The target is an RNA-binding S4 domain-containing protein from Paraburkholderia.

Target sequence: MPNLDFTLTGDYVELHNLLKITGLADSGGSAKMMVADGAVTVDGRVETRKTCKIRAGQVVLLGDTRIAVHEA

Starting nanobody binder, numbered sequentially along its chain: QVQLQESGGGLVQPGGSLRLSCAASGFTVSESIMNWVRQAPGEGREWVSSILPGGGKTYYADSVKGRFTIARDNVKNTLYLLMDSLKSDDTAVYYCARLDPSRLVGGRASPSWGQGTQVTVSS

Modelled complex:
Amino acid sequence: MPNLDFTLTGDYVELHNLLKITGLADSGGSAKMMVADGAVTVDGRVETRKTCKIRAGQVVLLGDTRIAVHEA
Amino acid sequence: QVQLQESGGGLVQPGGSLRLSCAASGFTVSESIMNWVRQAPGEGREWVSSILPGGGKTYYADSVKGRFTIARDNVKNTLYLLMDSLKSDDTAVYYCARLDPSRLVGGRASPSWGQGTQVTVSS
């Protein structure tokens, strides 16, 4: 099961941008489609708001891949 | 060792159809996020389609929606792109890609893909 560690550069990152930046979604458009479709969880809950703010200590899941988000 | 080999491209008239194949080894296609991307001459890479692991939800760029179908054969460990109603704007090298989230470059997963297969749509 792949695990990514993402380090914030500020206080948060928007969910769709996190997926694009980490490469889990190939483009911003695909990231937004996947989030809106309910394919992404944040801290174990499905998140459908593409601009949801993701902060340090949170965990995002798409498919079998987990992103652990860390402060700067 | 992850390997991806694209095939099935060619020269086709507008309105024609092609099926692209991507034979994969070193990982299980049905357990990965798989993508088709394309690159026209002098252009950046453009995302075409994705298929998610498990239930296989599919996603398409607006430019190909309704014309292209992403599919996979789990027995053959092979990804497909079924292309119908081809247009000259579809001319590009097509790559299948697996994003490898275990390998980061600047905080980004690095994709694995092969040499690509050329699709040329010309009257």

All structures and binding outcomes here are computed predictions, not measurements.

Trial 1 makes Ile33Trp in CDR1 and Leu104Tyr in CDR3. In the starting binder, which serves as the parent sequence, Ile33 rests against the target's Leu62 and Leu104 against its Leu4. The pair is predicted to be strongly deleterious and is dropped. The variant has no reliable placement on the target, so its contacts are unknown. Both edits put a larger aromatic side chain at an aliphatic contact, which may crowd the interface.

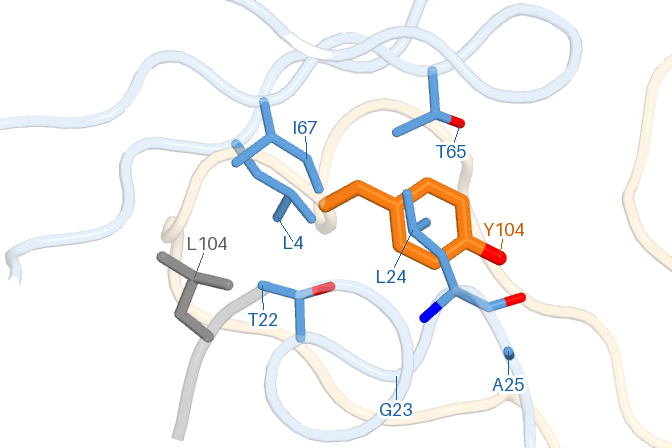
Leu104Tyr overlaid on the parent's pose, with the old side chain gray, the new one orange and target residues, including Leu4, Thr22 and Leu24, blue. In every panel, a dashed line is a polar contact in that particular model; only those that persist from model to model count as bonds in the text.

Trial 2 pairs Leu104Tyr with Lys57Ser in CDR2. The binder's Lys57 forms a salt bridge with the target's Asp37, while Leu104 touches target Leu4. This combination is also predicted to be strongly deleterious, and the parent sequence stays. No trustworthy complex emerges. Serine is short and uncharged, so it cannot keep the salt bridge, but the tyrosine shared with trial 1 could equally be responsible.

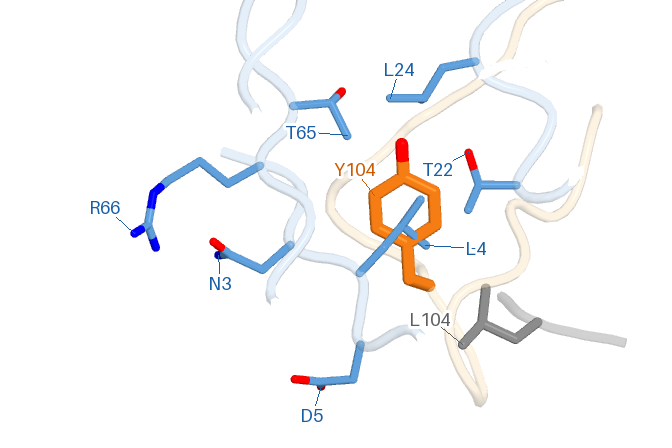
Leu104Tyr laid onto the parent's pose, near target Leu4, Thr22, Leu24 and Thr65.

In trial 3, Leu104Thr and Arg108Ser change CDR3 residues that lie against the target's Leu4 and Ile21, respectively. The predicted effect is severely deleterious, and neither edit is kept. How the variant would sit is uncertain. Small polar side chains may cover these hydrophobic residues less well, and the serine also removes a positive charge.

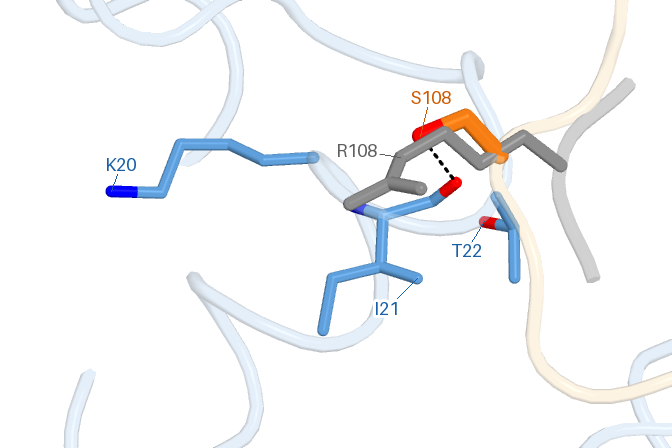
Arg108Ser beside the target's Lys20, Ile21 and Thr22.

Trial 4 introduces Pro53Tyr in CDR2 and Leu99Phe in CDR3. The binder's Pro53 meets target Gly63, and its Leu99 covers target Gly23 and Leu24. Together the edits are predicted to be strongly deleterious, leaving the parent sequence unchanged. The model cannot place the variant with confidence. Contact with a glycine means a close approach to the target's backbone, so there may be little room for an aromatic ring at either site.

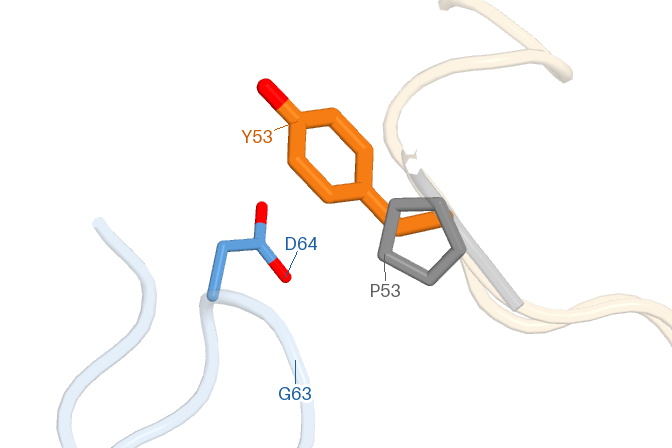
Pro53Tyr with target Gly63 and Asp64.

Leu52Phe and Arg108Leu make up trial 5. In CDR2, Leu52 touches the target's Met34 and Leu62, while Arg108 in CDR3 leans on target Ile21. The prediction is again strongly deleterious, and both edits are set aside. With no dependable structure, the cause is open: phenylalanine may fit poorly where leucine sits, or the binder may need the reach and polar tip of arginine even beside a hydrophobic residue.

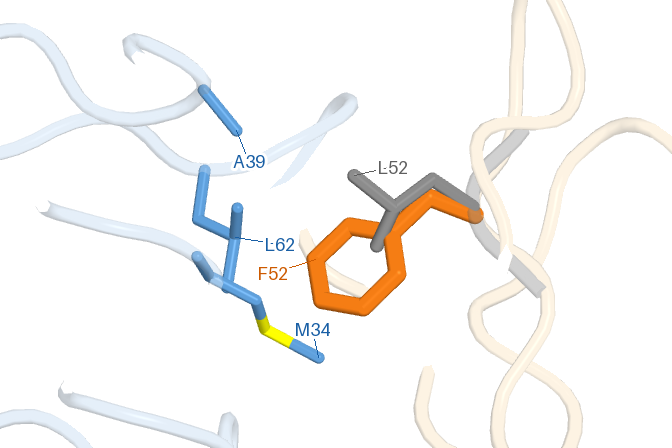
Leu52Phe superimposed on the parent's pose, with target Met34, Ala39 and Leu62.

Trial 6 makes Lys57Gln and Tyr59Met in CDR2. Both original residues engage the target's Asp37, Lys57 through its salt bridge and Tyr59 through a hydrogen bond, and the tyrosine also lies along target Met33 and Met34. These edits are predicted to be highly deleterious and are not retained. The new contacts cannot be read reliably. Glutamine lacks the charge and methionine the hydroxyl, so weaker pairing with the aspartate is a likely cause.

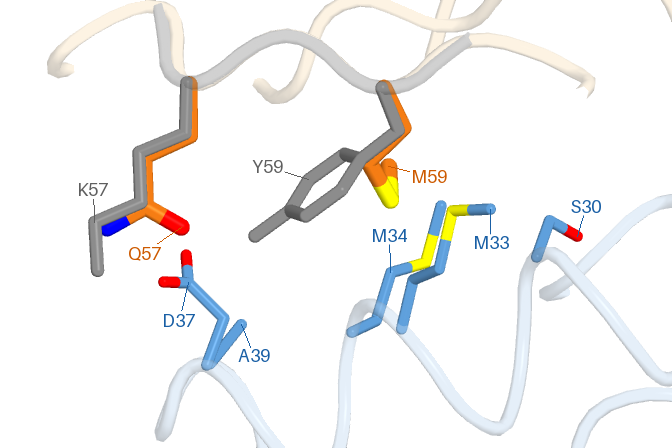
Tyr59Met and Lys57Gln overlaid on the parent's pose, by target Met33, Met34 and Asp37.

Trial 7 combines Lys57Ile with Ala109Ser. The lysine pairs with target Asp37, and Ala109 in CDR3 shares a main-chain hydrogen bond with target Thr22. A strongly deleterious effect is predicted, so the parent sequence stands. The variant's position on the target is unresolved. Serine could in principle keep a backbone bond, whereas isoleucine cannot form a salt bridge, but the trial does not separate the edits.

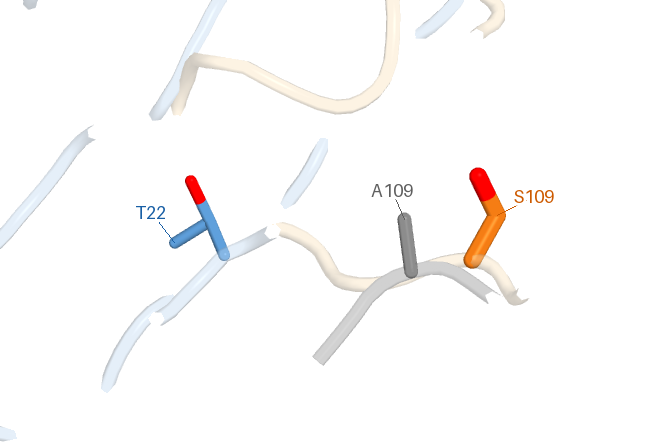
Ala109Ser laid onto the parent's pose, next to target Thr22.

Trial 8 changes neighbors in CDR3 with Gly107Glu and Arg108Lys. Gly107 has no consistent contact with the target, and Arg108 touches target Ile21. The pair is predicted to be deleterious and is discarded. Here too the complex is poorly defined. Keeping a positive charge at binder position 108 is not enough in this combination, perhaps because arginine's shape matters or because the loop needs glycine's flexibility.

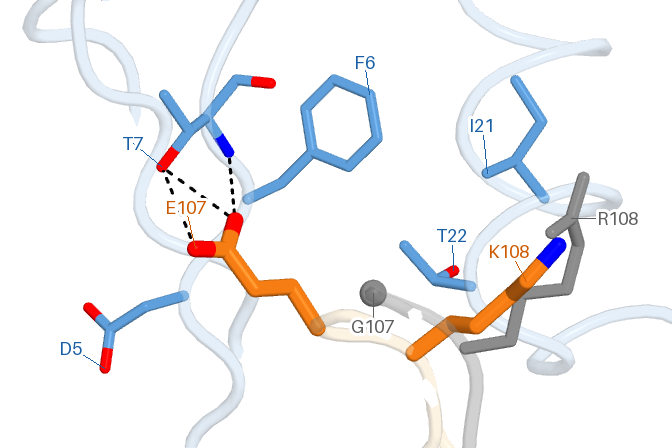
Gly107Glu and Arg108Lys with target Asp5, Phe6, Thr7, Ile21 and Thr22.

Trial 9 makes Lys57Arg and Pro111Lys. Lys57 holds the salt bridge to target Asp37, while Pro111 in CDR3 makes no lasting contact. The edits are predicted to be beneficial, and the variant becomes the parent sequence. Arg57 keeps the salt bridge, adds a hydrogen bond to the backbone of the same aspartate and touches target Ala39. Lys111 forms a new salt bridge with target Asp26. Elsewhere, the binder's Arg108 gains a hydrogen bond to the backbone of target Lys20, while its Ile33 and Pro53 lose touch with target Leu62 and Gly63. The gain plausibly comes from matching both aspartates with basic side chains, though neither edit can be credited alone.

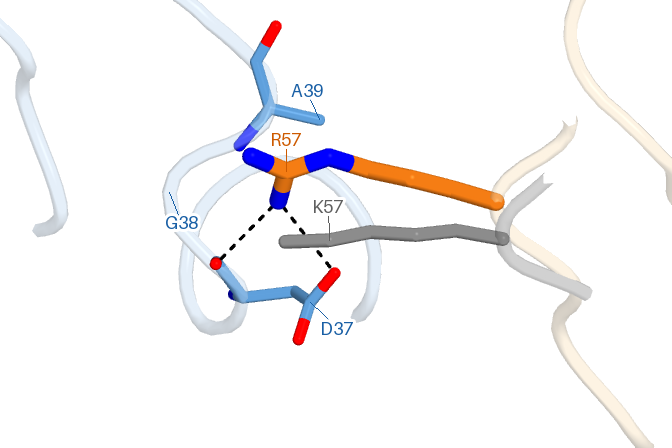
Lys57Arg beside target Asp37, Gly38 and Ala39.

In trial 10, the edits are Leu99Gln and Ala109His. Leu99 sits against target Gly23 and Leu24, and Ala109 makes the main-chain bond to target Thr22. The result is predicted to be deleterious, and neither edit carries forward. Gln99 forms a hydrogen bond to the backbone of target Gly23 but gives up the leucine's packing. His109 touches target Leu4, Thr22 and Gly23 without the main-chain bond, and the binder's Leu104 loses its contact with Leu4. The new interactions apparently do not repay those they displace.

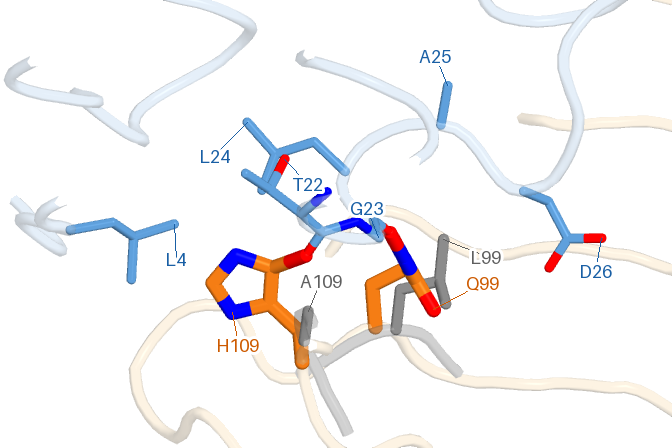
Ala109His and Leu99Gln with target Leu4, Thr22, Gly23 and Leu24.

Trial 11 tests Pro101Leu and Lys111Tyr in CDR3. In the parent sequence, Pro101 nestles against target Pro2 and Thr65, and Lys111 pairs with target Asp26. Predicted to be strongly deleterious, the edits are dropped. No reliable binding arrangement is found. Tyrosine cannot supply the salt bridge, and replacing proline may also loosen the loop.

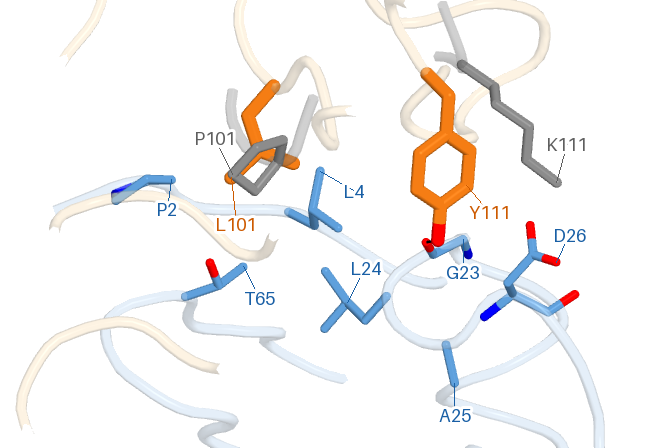
Pro101Leu and Lys111Tyr among target Pro2, Leu4, Leu24, Asp26 and Thr65.

Trial 12 joins Lys111Tyr to Ile33Leu. The binder's Ile33 now contacts target Leu24, and Lys111 has its bridge to target Asp26. This pair too is predicted to be severely deleterious, and the parent sequence is kept. The variant cannot be placed reliably. Sharing Lys111Tyr with trial 11 casts suspicion on the lost charge or the added ring, although that edit is not tested alone.

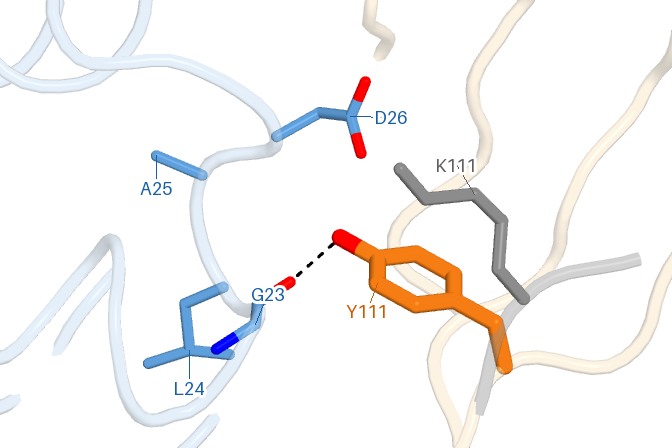
Lys111Tyr with the target's Gly23, Leu24, Ala25 and Asp26.

Ile33Met and Arg108Phe come together in trial 13. Ile33 touches target Leu24, while Arg108 bonds to the backbone of target Lys20 and lies against target Ile21 and Thr22. The computed effect is strongly deleterious, so neither is adopted. The resulting contacts are uncertain. A phenylalanine side chain cannot donate arginine's hydrogen bond, and flexible methionine may pack less firmly than isoleucine.

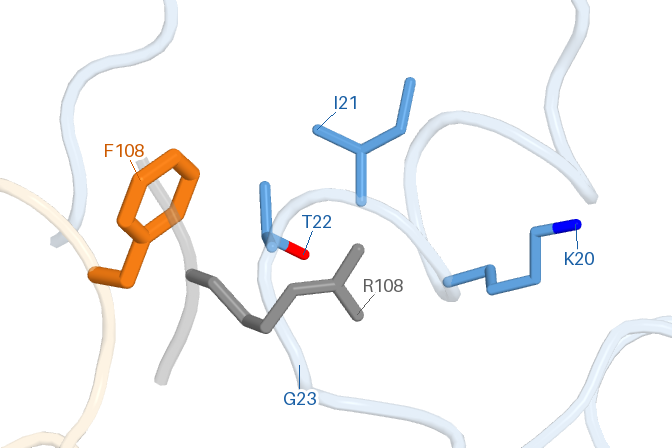
Arg108Phe near target Lys20, Ile21, Thr22 and Gly23.

Trial 14 makes Arg57Tyr and Arg108Phe. Arg57 engages target Asp37 and Ala39, and Arg108 runs along target Lys20, Ile21 and Thr22. The edits are predicted to be highly deleterious, and the parent sequence remains. The model settles on no credible complex. Each edit trades a flexible, charged hydrogen-bond donor for an aromatic ring, which probably suits an aspartate or exposed backbone poorly.

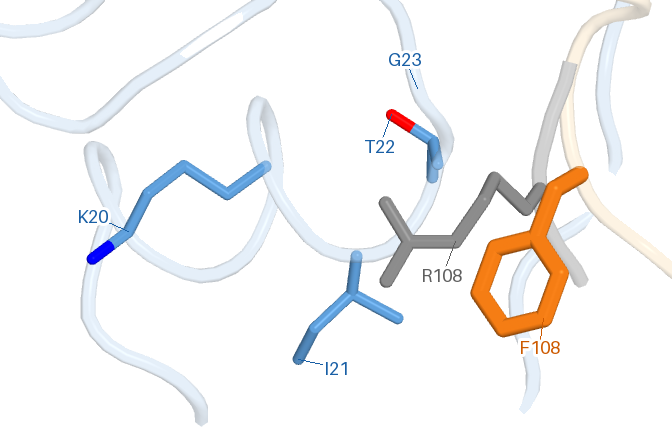
Arg108Phe alongside the target stretch from Lys20 to Gly23.

Trial 15 makes Ile33Phe and Leu99Ile. Both original residues touch the target's Leu24, and Leu99 also meets target Gly23. The pair is predicted to be strongly beneficial, and both edits enter the parent sequence. Phe33 keeps the contact with target Leu24 and extends to target Leu62 and Thr65. Ile99 retains the leucine's partners, and the binder's Pro101 now reaches Leu24 as well. A likely explanation is fuller hydrophobic packing around that target leucine. A phenyl ring may fill the space better than leucine or methionine without tryptophan's bulk, but all those edits came with others, and Ile99 may share the credit.

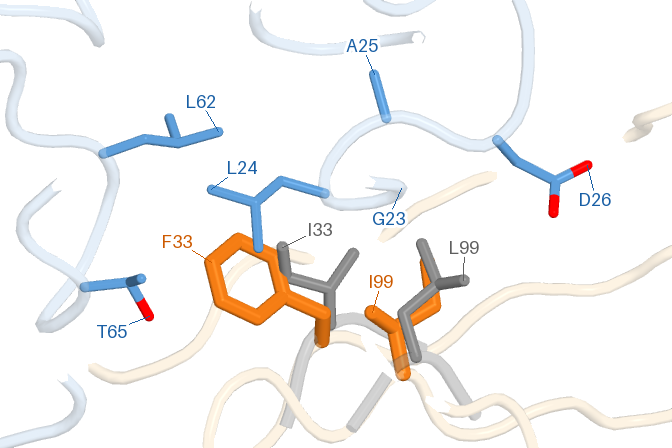
Leu99Ile and Ile33Phe with target Gly23, Leu24, Leu62 and Thr65.

Trial 16 pairs Arg57Tyr with Tyr59Phe. Arg57 holds target Asp37 by both side chain and backbone, while Tyr59 hydrogen-bonds to it and covers target Met33 and Met34. The prediction is strongly deleterious, and the edits are discarded. Tyr57 has no persistent contact, and Phe59 keeps the ring's packing and reaches target Ala39 but loses the hydrogen bond. Other contacts shift: the binder's Leu52 trades target Met34 for Leu62, for example, and its Ser102 leaves target Pro2. The loss of polar bonds to Asp37 is the likeliest cause, since the ring at position 59 still covers the target's helix.

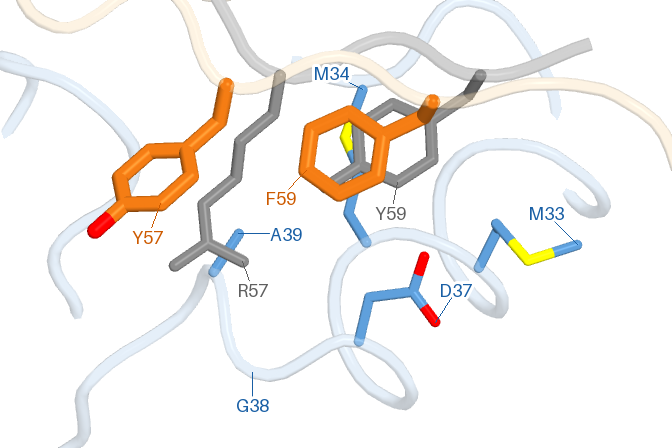
Tyr59Phe and Arg57Tyr with target Met33, Met34, Asp37 and Ala39.

Trial 17 makes Gly55Asp in CDR2 and Leu104Ser in CDR3. Gly55 has no regular partner on the target, and Leu104 rests on target Leu4. The edits are predicted to be beneficial and are carried forward. Asp55 likewise finds no stable partner, and Ser104 only grazes Leu4. The binder's Ile99 loses target Gly23, and its Arg108 loses the backbone bond to target Lys20. These contacts do not explain the gain, although they suggest that a large hydrophobic side chain at position 104 is dispensable.

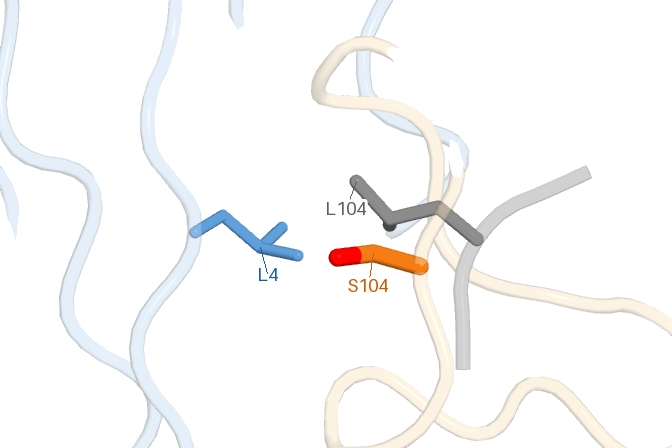
Leu104Ser next to the target's Leu4.

The best design overall is the trial 17 variant, which carries Ile33Phe, Gly55Asp, Lys57Arg, Leu99Ile, Leu104Ser and Pro111Lys. Relative to the start, these edits together are predicted to be strongly beneficial, and the interface is modelled with confidence.

Final binder sequence: QVQLQESGGGLVQPGGSLRLSCAASGFTVSESFMNWVRQAPGEGREWVSSILPGDGRTYYADSVKGRFTIARDNVKNTLYLLMDSLKSDDTAVYYCARIDPSRSVGGRASKSWGQGTQVTVSS

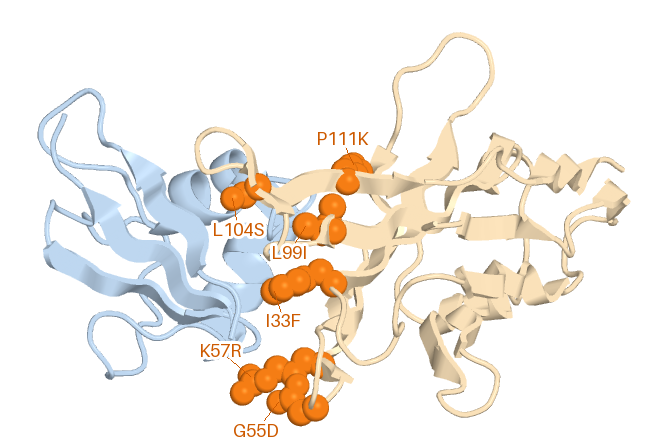
The whole final complex, with the target pale blue, the binder pale orange and side chains that differ from the start as orange spheres.

For this target, the predictions favor a binder that packs closely around Leu24 and offers basic side chains to Asp26 and Asp37. The binder's Phe33, Ile99 and Pro101 surround that leucine, with Phe33 extending to target Leu62 and Thr65 and Pro101 to target Pro2, Leu4 and Thr65. Target Asp37 is best served by arginine at binder position 57 together with a hydroxyl-bearing ring, tyrosine, at 59, and target Asp26 by lysine at 111. Tyr59 also helps Leu52 and the unedited framework residue Trp47 cover the target's helical Met33 and Met34.

Along the target's backbone, the predictions favor keeping the binder's long, hydrogen-bonding Arg108 and small Ala109, which in the final design bond to the main chain of target Ile21 and Thr22, respectively. Binder position 104 can be small and polar, at least as serine alongside Asp55. The predictions disfavor removing the positive charge at binder position 57 or 111, replacing Tyr59, Pro101 or Arg108, making position 99 polar, and placing aromatic rings at 52, 53, 99 or 104. Because every trial combines edits, each of these single-position preferences remains an inference.